The starting design is a 65-residue helical minibinder, and its target is RutF, an NADH-FMN oxidoreductase of the flavin reductase (DIM6/NTAB) family from Actinomycetes.

Target: MSGLPDQHSDQHSRDHADQHADPDAAAAAFQSIAAGVAVASTRWRGVDHAITVTSYTWVSREPPVLLVCVHEDARFLDAVEEAGVWGLSLLPDSARAVANWLATPGRPARGQLDRVPHQAGPVTGVPLLDGCLATFECRTTAVHPAGDHAVVLGLVVGLGQSPTGPSTKPLVRFARSYHALV

Starting binder: RRRRYDNFLDYDDYDVSEFLRDVGVPADSPEAKRLLELFAQIKADPDVSDEVYAEFNALFLKLLR

In silico complex, binder last:
């Protein structure tokens, strides 16, 4: 049978387009990324939604733009897309229990913040956690699928800092654990 | 999308024992044992019943101090 396709042209293109590192090996390597721990939040139809995140960063200074990455299966992604606004609260090193709570799977649709001190943001109404290093209110400008997550871009429309002062240190996630800066 | 997976990224990165230490709940207490048992069920089968998730999260929130 001489029906073998020209392996160099077709196979080369398909192999390159589909190739990536082993996902489990990549996930293990991702654990070496030291990241500040934050809570992403939104409010939709009178319900507050929040999740713990480490996949966030500033993107632009002028205008001020942030992003946060949210798993495609997260209920939070639906809520933030519908609301069009979201908050980001940068957690202090004293907030490990809150970080753990807002990372649990299957949380109820209501009451997620009942035991978590927070205030409504003055610009957007999204819940912003008390005692944080900084808080941001964002208006969503784009949502981009990226593998099993979506990248949510936001224009910063509200800004706040916790009254805890400059000695407050960040909660850090590194090597599968929470850490404080020494 | 399954509504159970709110911030559900990586069970290996989530440590219920670490939470219990942070909130000062002894690991041998009935509450700690139940929380760990429920999480083990969720980790073994993410499609376990809604009642397992509800009990886990209610107990977790009760212990948040």
């Amino acid at each position: 049978m001489s029906g073998l396709p020209d392996q160099h042209s077709d196979q080369h293109s398909r192999d390159h387009a589909d190739q990536h590192a082993d996902p489990d090996a990549a996930a293990a390597a991702f654990q070496s990324i030291a990241a500040g721990v934050a809570v992403a939040s939104t409010r939709w139809r009178g319900v507050d939604h929040a999740i713990t995140v480490t996949s966030y960063t500033w993107v632009s200074r002028e205008p001020p733009v942030l992003l946060v990455c949210v798993h495609e299966d997260a209920r939070f992604l639906d809520a933030v897309e519908e609301a069009g606004v979201w908050g980001l609260s940068l957690l202090p090193d004293s907030a490990r229990a809150v970080a753990n709570w807002l990372a649990t799977p299957g949380r109820p649709a209501r009451g997620q913040l009942d035991r978590v001190p927070h205030q409504a943001g003055p610009v957007t109404g999204v819940p912003l956690l008390d005692g944080c290093l900084a808080t941001f209110e964002c208006r969503t400008t784009a949502v981009h699928p990226a593998g099993d997550h979506a990248v949510v871009l936001g224009l910063v429309v509200g800004l706040g800092q916790s009254p805890t002062g400059p000695s407050t240190k960040p909660l850090v996630r590194f090597a599968r654990s929470y850490h404080a800066l020494v | 999308r399954r509504r159970r997976y709110d911030n559900f990224l990586d069970y290996d990165d989530y440590d219920v024992s670490e939470f219990l230490r942070d909130v000062g709940v002894p690991a041998d207490s009935p509450e700690a044992k139940r929380l760990l048992e429920l999480f083990a069920q969720i980790k073994a089968d993410p499609d376990v019943s809604d009642e397992v998730y509800a009990e886990f999260n209610a107990l977790f929130l009760k212990l948040l101090r």

The binder's second and fourth helices lie against the target's R96–A103 helix and the loop after it, while its first helix reaches toward target D73–F76. All structures and binding changes here are computed, and none was checked by measurement. Each step edits the baseline, the best design so far.

## Step 1: Two aromatic residues

What happens with Y to F at position 14 and F to H at position 19?

Result: The predicted effect is positive, and both edits enter the baseline. Binder loop residue 14 loses its hydrogen bond to the target's N100 backbone, while H19, in helix 2, keeps touching A97 and adds a hydrogen bond to N100. That polar pairing may help, but the edits share the credit.

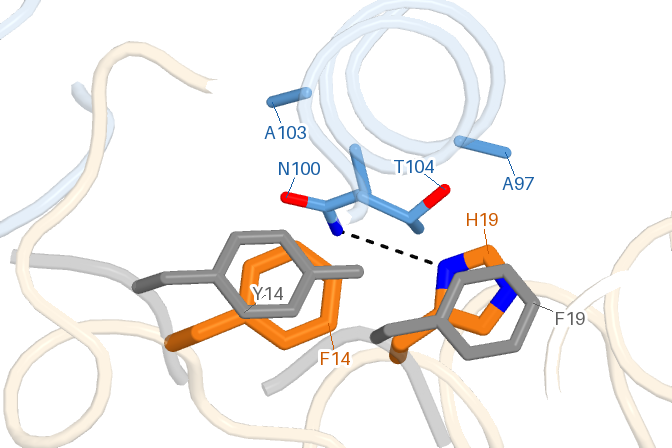
Y to F at 14 and F to H at 19 near target A97 and N100, with old side chains gray, new ones orange and target residues blue. Here and below, any dashes link polar atoms that lie close in one sampled model; the text follows the consensus of the predictions, so the two can differ.

## Step 2: The C-terminal loop

What does L to W at position 64 do?

Result: Its predicted effect is positive, so W64 stays. Leucine already touches target A97, W101 and R115; tryptophan also reaches V98 and makes a backbone hydrogen bond to R115. The larger ring probably covers this mostly nonpolar patch better.

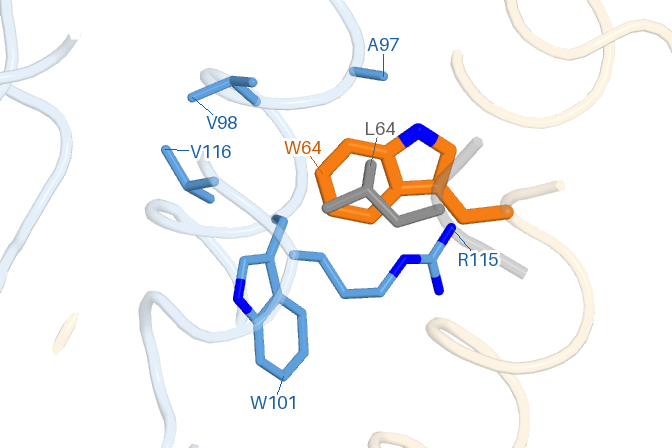
L to W at 64 beside target A97, V98, W101 and R115.

## Step 3: Smaller hydrophobic residues

How about V to A at position 16 with W to L at position 64?

Result: The predicted effect is strongly negative, and neither is kept. Binder residue 16, in helix 2, has no stable target contact either way, while L64 loses target V98 and R115. Step 2 makes position 64 the likelier cause, though A16 could contribute.

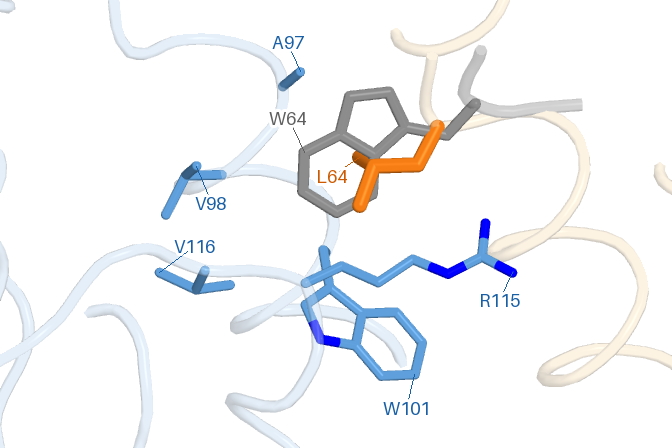
W to L at 64 against target A97, V98, W101 and R115.

## Step 4: The first long loop

What follows from D to N at position 10 and F to M at position 14?

Result: The predicted effect is neutral, leaving the baseline unchanged. Binder residue 10 trades a glancing contact with target A27 for a hydrogen bond to H149. Methionine touches N100 and T104 as phenylalanine does, suggesting that position 14 needs no ring.

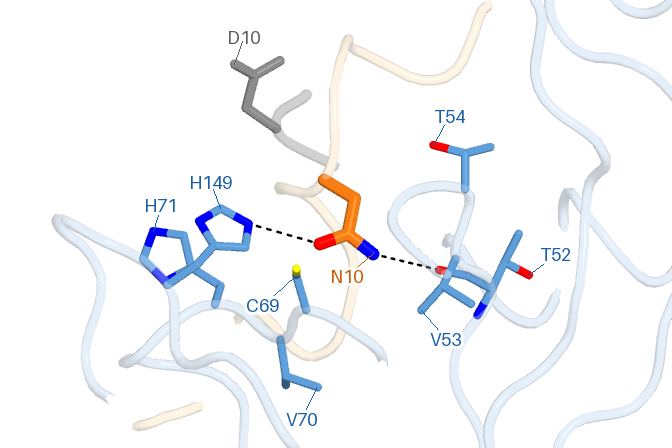
D to N at 10 near target T54 and H149, with the old binder overlaid on the new pose.

## Step 5: A hydroxyl in helix 4

What comes of F to Y at position 60?

Result: Here the predicted effect is negative, so F60 remains. Phenylalanine rests against target N100, W101 and T104. Tyrosine hydrogen-bonds to the W101 backbone but loses the other neighbors, perhaps because accommodating the hydroxyl shifts the ring.

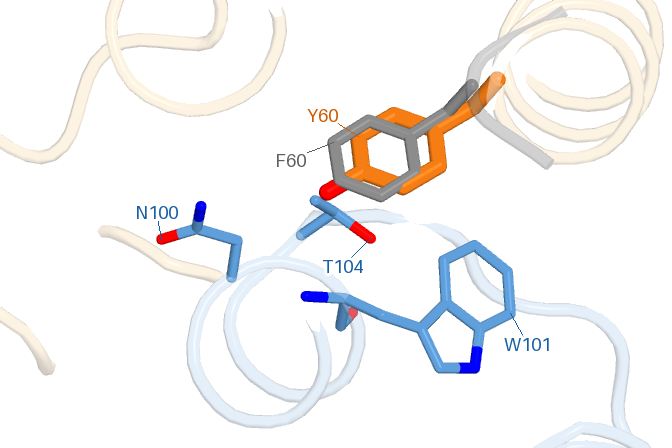
F to Y at 60 among target N100, W101 and T104.

## Step 6: Around helix 1

What about R to Y at position 4, N to G at position 7 and D to G at position 10?

Result: Together their predicted effect is positive, and all are carried forward. Binder Y4 only grazes target P105, and G10 has no lasting contact. G7 trades asparagine's contact with A103 for light brushes with I51, L102–T104 and R107. Glycine may let the helix settle closer, but no edit is isolated.

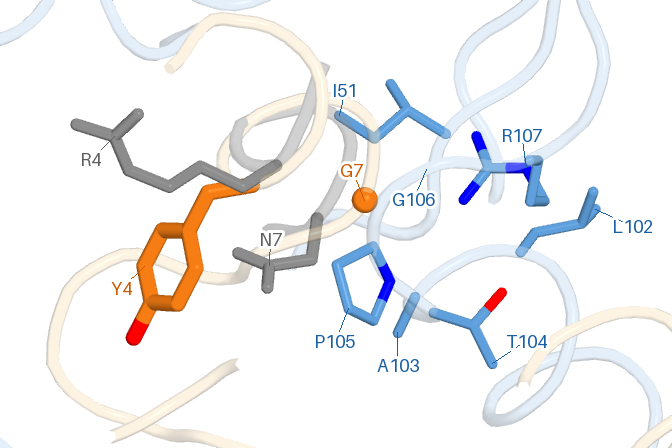
N to G at 7 and R to Y at 4 near target I51 and L102–R107.

## Step 7: A charge in helix 4

How does L to D at position 61 fare?

Result: The predicted effect is strongly negative, and leucine stays. Aspartate forms a salt bridge with target R115 but gives up leucine's contact with W101 and its backbone hydrogen bond to R115. The charge pair apparently cannot replace nonpolar cover for the target's tryptophan.

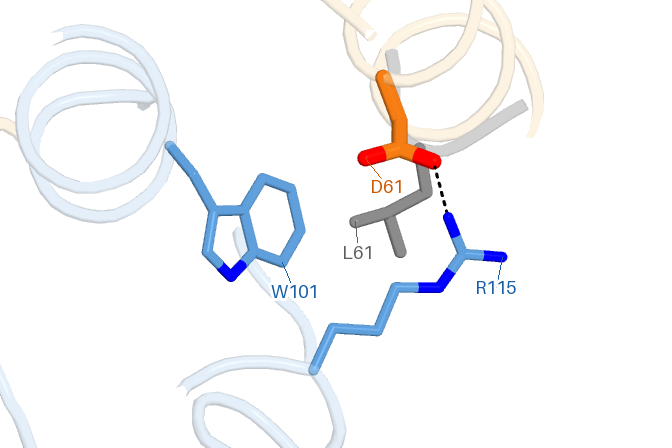
L to D at 61 beside target W101 and R115.

## Step 8: Polar to nonpolar

What happens with D to W at position 22 and N to L at position 57?

Result: This pair's predicted effect is strongly negative, so it is dropped. Binder W22, in helix 2, touches target R96, N100 and Y178 but loses the R96 salt bridge. In helix 4, leucine cannot make asparagine's hydrogen bonds to T104 and the backbone of P105 and G106. Either loss could matter.

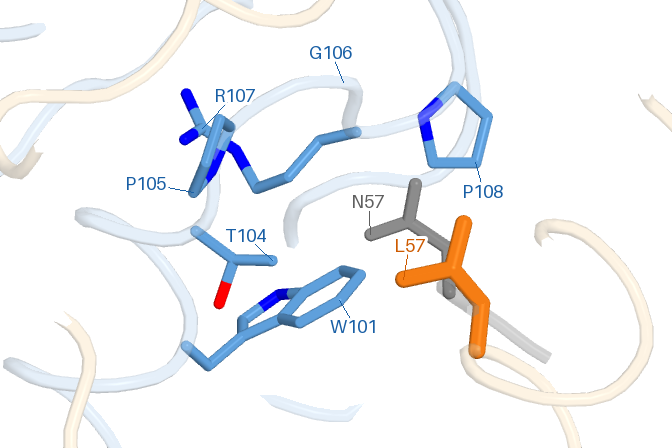
N to L at 57 against target W101 and T104–P108.

## Step 9: Three separate sites

What do G to N at position 7, H to F at position 19 and W to F at position 64 do?

Result: The predicted effect is large and negative, and the baseline holds. Binder N7 touches target A103 again, F19 loses A97 and the N100 hydrogen bond, and F64 loses W101 and the backbone bond to R115. This fits the earlier gains without showing which loss matters most.

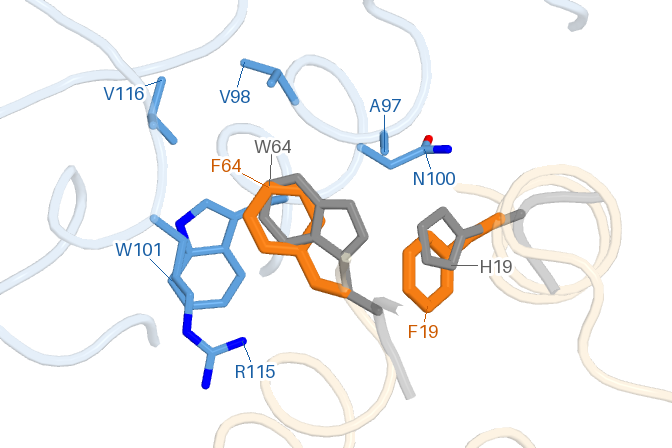
W to F at 64 and H to F at 19 along target A97, N100, W101 and R115.

## Step 10: A proline and a tyrosine

How about D to P at position 12 and F to Y at position 56?

Result: Their predicted effect is neutral, and neither is adopted. Proline removes the binder loop's salt bridge to target R173. Y56, in helix 4, still touches T104 and P105 and hydrogen-bonds to T104, while binder N57 loses its own bond there. Gains and losses may cancel.

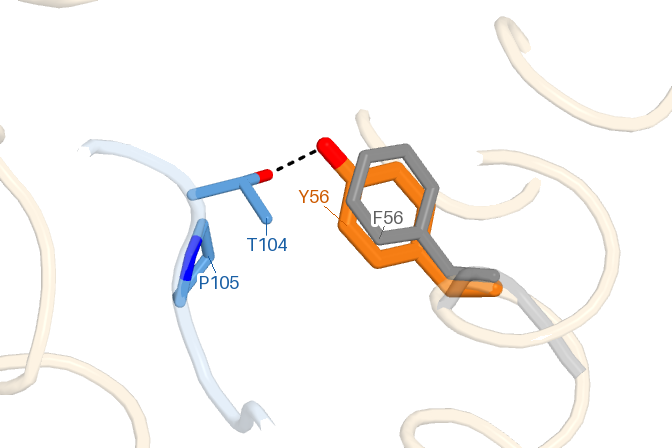
F to Y at 56 beside target T104 and P105.

## Step 11: The loop before helix 4

What does V to S at position 48 change?

Result: The predicted effect is neutral, so valine remains. Neither side chain makes steady contact with the target, which probably explains the tolerance.

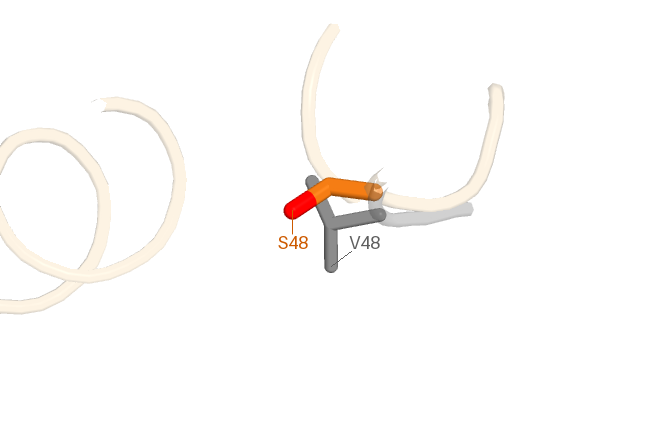
V to S at 48, with no target residue near enough to draw.

## Step 12: Two loop positions

What follows from R to H at position 2 and F to V at position 14?

Result: The predicted effect is positive, and both join the baseline. Binder H2 bonds backbone to backbone with target D73 but loses arginine's salt bridge to D78. V14 keeps only N100, giving up A103 and T104. The benefit may be indirect, since binder R1 gains contact with R75 and a salt bridge to E81, and binder D12 pairs with R176.

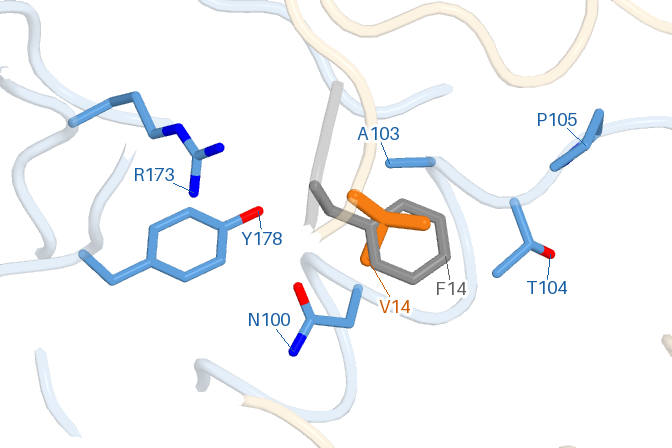
F to V at 14 near target N100, A103 and T104.

## Step 13: The chain ends

What about R to K at position 1 and R to E at position 65?

Result: Overall the predicted effect is neutral, and the baseline stands. Binder K1 keeps arginine's contacts with target E72–R75 and D78, losing only the E81 salt bridge. Residue 65 just skims R115 with either charge.

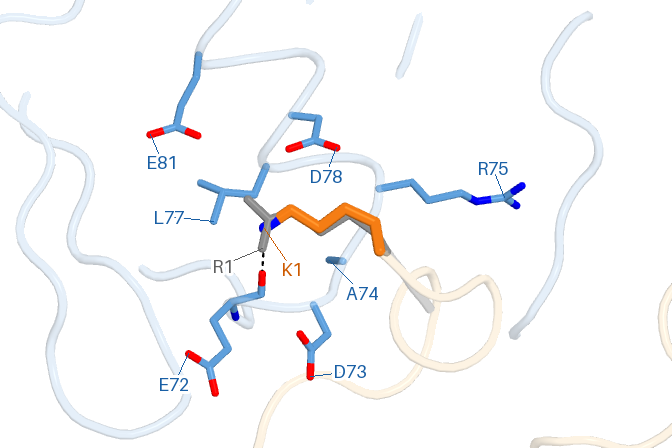
R to K at 1 near target E72–R75, D78 and E81.

## Step 14: Two tyrosines

How do Y to Q at position 5 and Y to M at position 53 fare?

Result: The predicted effect is strongly negative, so both tyrosines stay. In binder helix 1, Q5 keeps target H71 and D73 but loses A74; in helix 4, M53 keeps G106 but loses P105. Binder R1 also slips from E72–A74. Flat rings may suit these surfaces better than flexible chains.

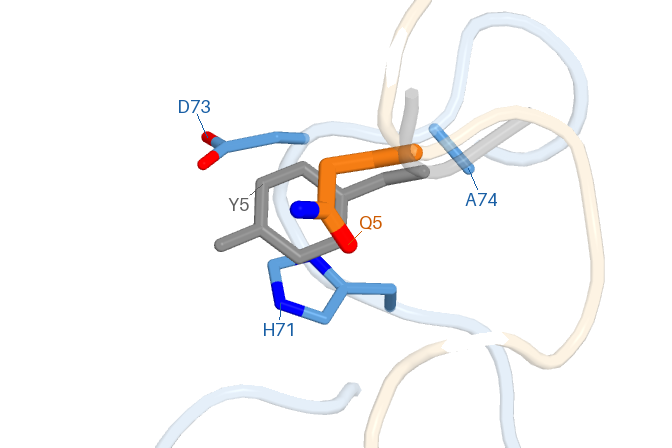
Y to Q at 5 against target H71, D73 and A74.

## Step 15: The first residue

What does R to K at position 1 do alone?

Result: Its predicted effect is neutral, and arginine is retained. Lysine again keeps the salt bridge to target D78 but not E81, suggesting that either positive side chain serves.

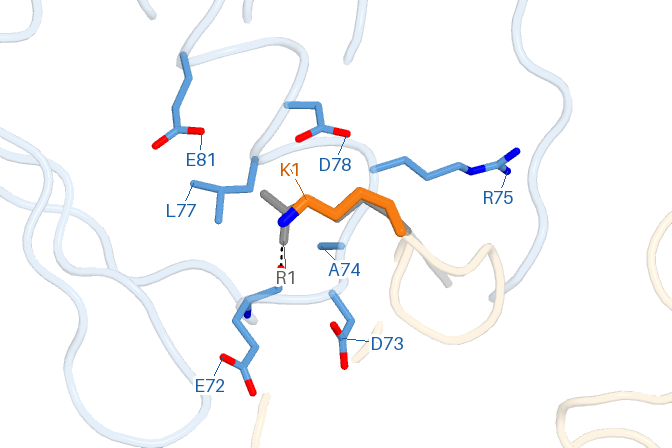
R to K at 1 beside target D73, D78 and E81.

## Step 16: Near the N-terminus

What comes of H to A at position 2 and D to Q at position 6?

Result: The predicted effect is negative, and both are discarded. Binder A2 loses the backbone bond to target D73. D6, in helix 1, pairs with R75 and hydrogen-bonds to the R75 and F76 backbone, whereas uncharged Q6 touches only I51. Binder R1 also loses E72–A74, so this whole end appears to loosen.

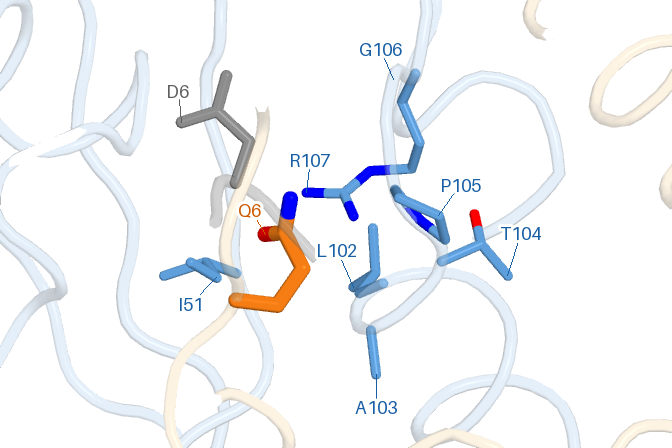
D to Q at 6 near target I51 and R107, with the old binder overlaid on the new pose.

## Step 17: A leucine in helix 4

What happens with Y to L at position 53?

Result: The predicted effect is negative, so tyrosine remains. Like methionine, leucine keeps target G106 but loses P105. Aromatic rings often sit well against proline, which may explain the preference.

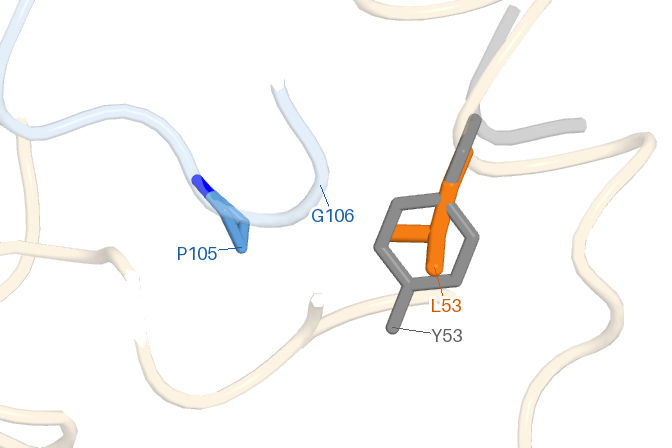
Y to L at 53 beside target P105 and G106.

## What the target wants

The best design comes from step 12, carries the edits of steps 1, 2 and 6 as well, and is predicted to bind far better than the start.

Final binder: RHRYYDGFLGYDDVDVSEHLRDVGVPADSPEAKRLLELFAQIKADPDVSDEVYAEFNALFLKLWR

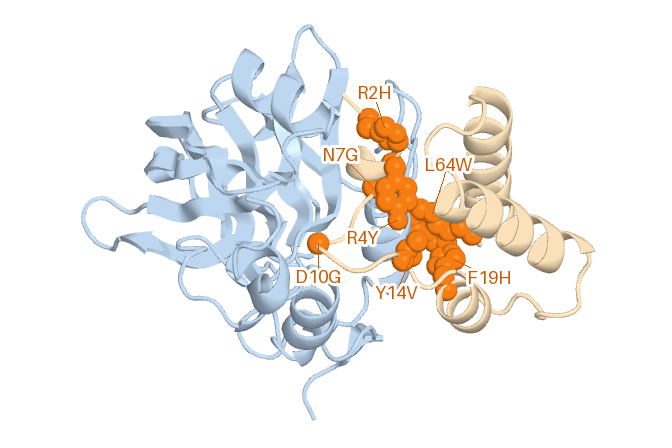
The final complex, with the target pale blue, the binder pale orange and side chains changed from the start as orange spheres.

The predictions favor hydrophobic cover around target W101: tryptophan at binder position 64, leucine at 61 and phenylalanine at 60. They also favor tyrosine at 53 against target P105.

Evidence from combined edits supports the binder's Y5 against target H71–A74, H19 bonding to N100, N57 bonding to the T104–G106 loop, and acidic D6 and D22 facing R75 and R96. Glycine at 7 and valine at 14 belong to favorable combinations, while position 1 accepts arginine or lysine and position 48 valine or serine.

The predictions argue against shrinking the binder's rings at 53 and 64, adding a hydroxyl at 60 or placing an acid at 61. On this target, a new hydrogen bond or salt bridge is not expected to repay lost contact around W101.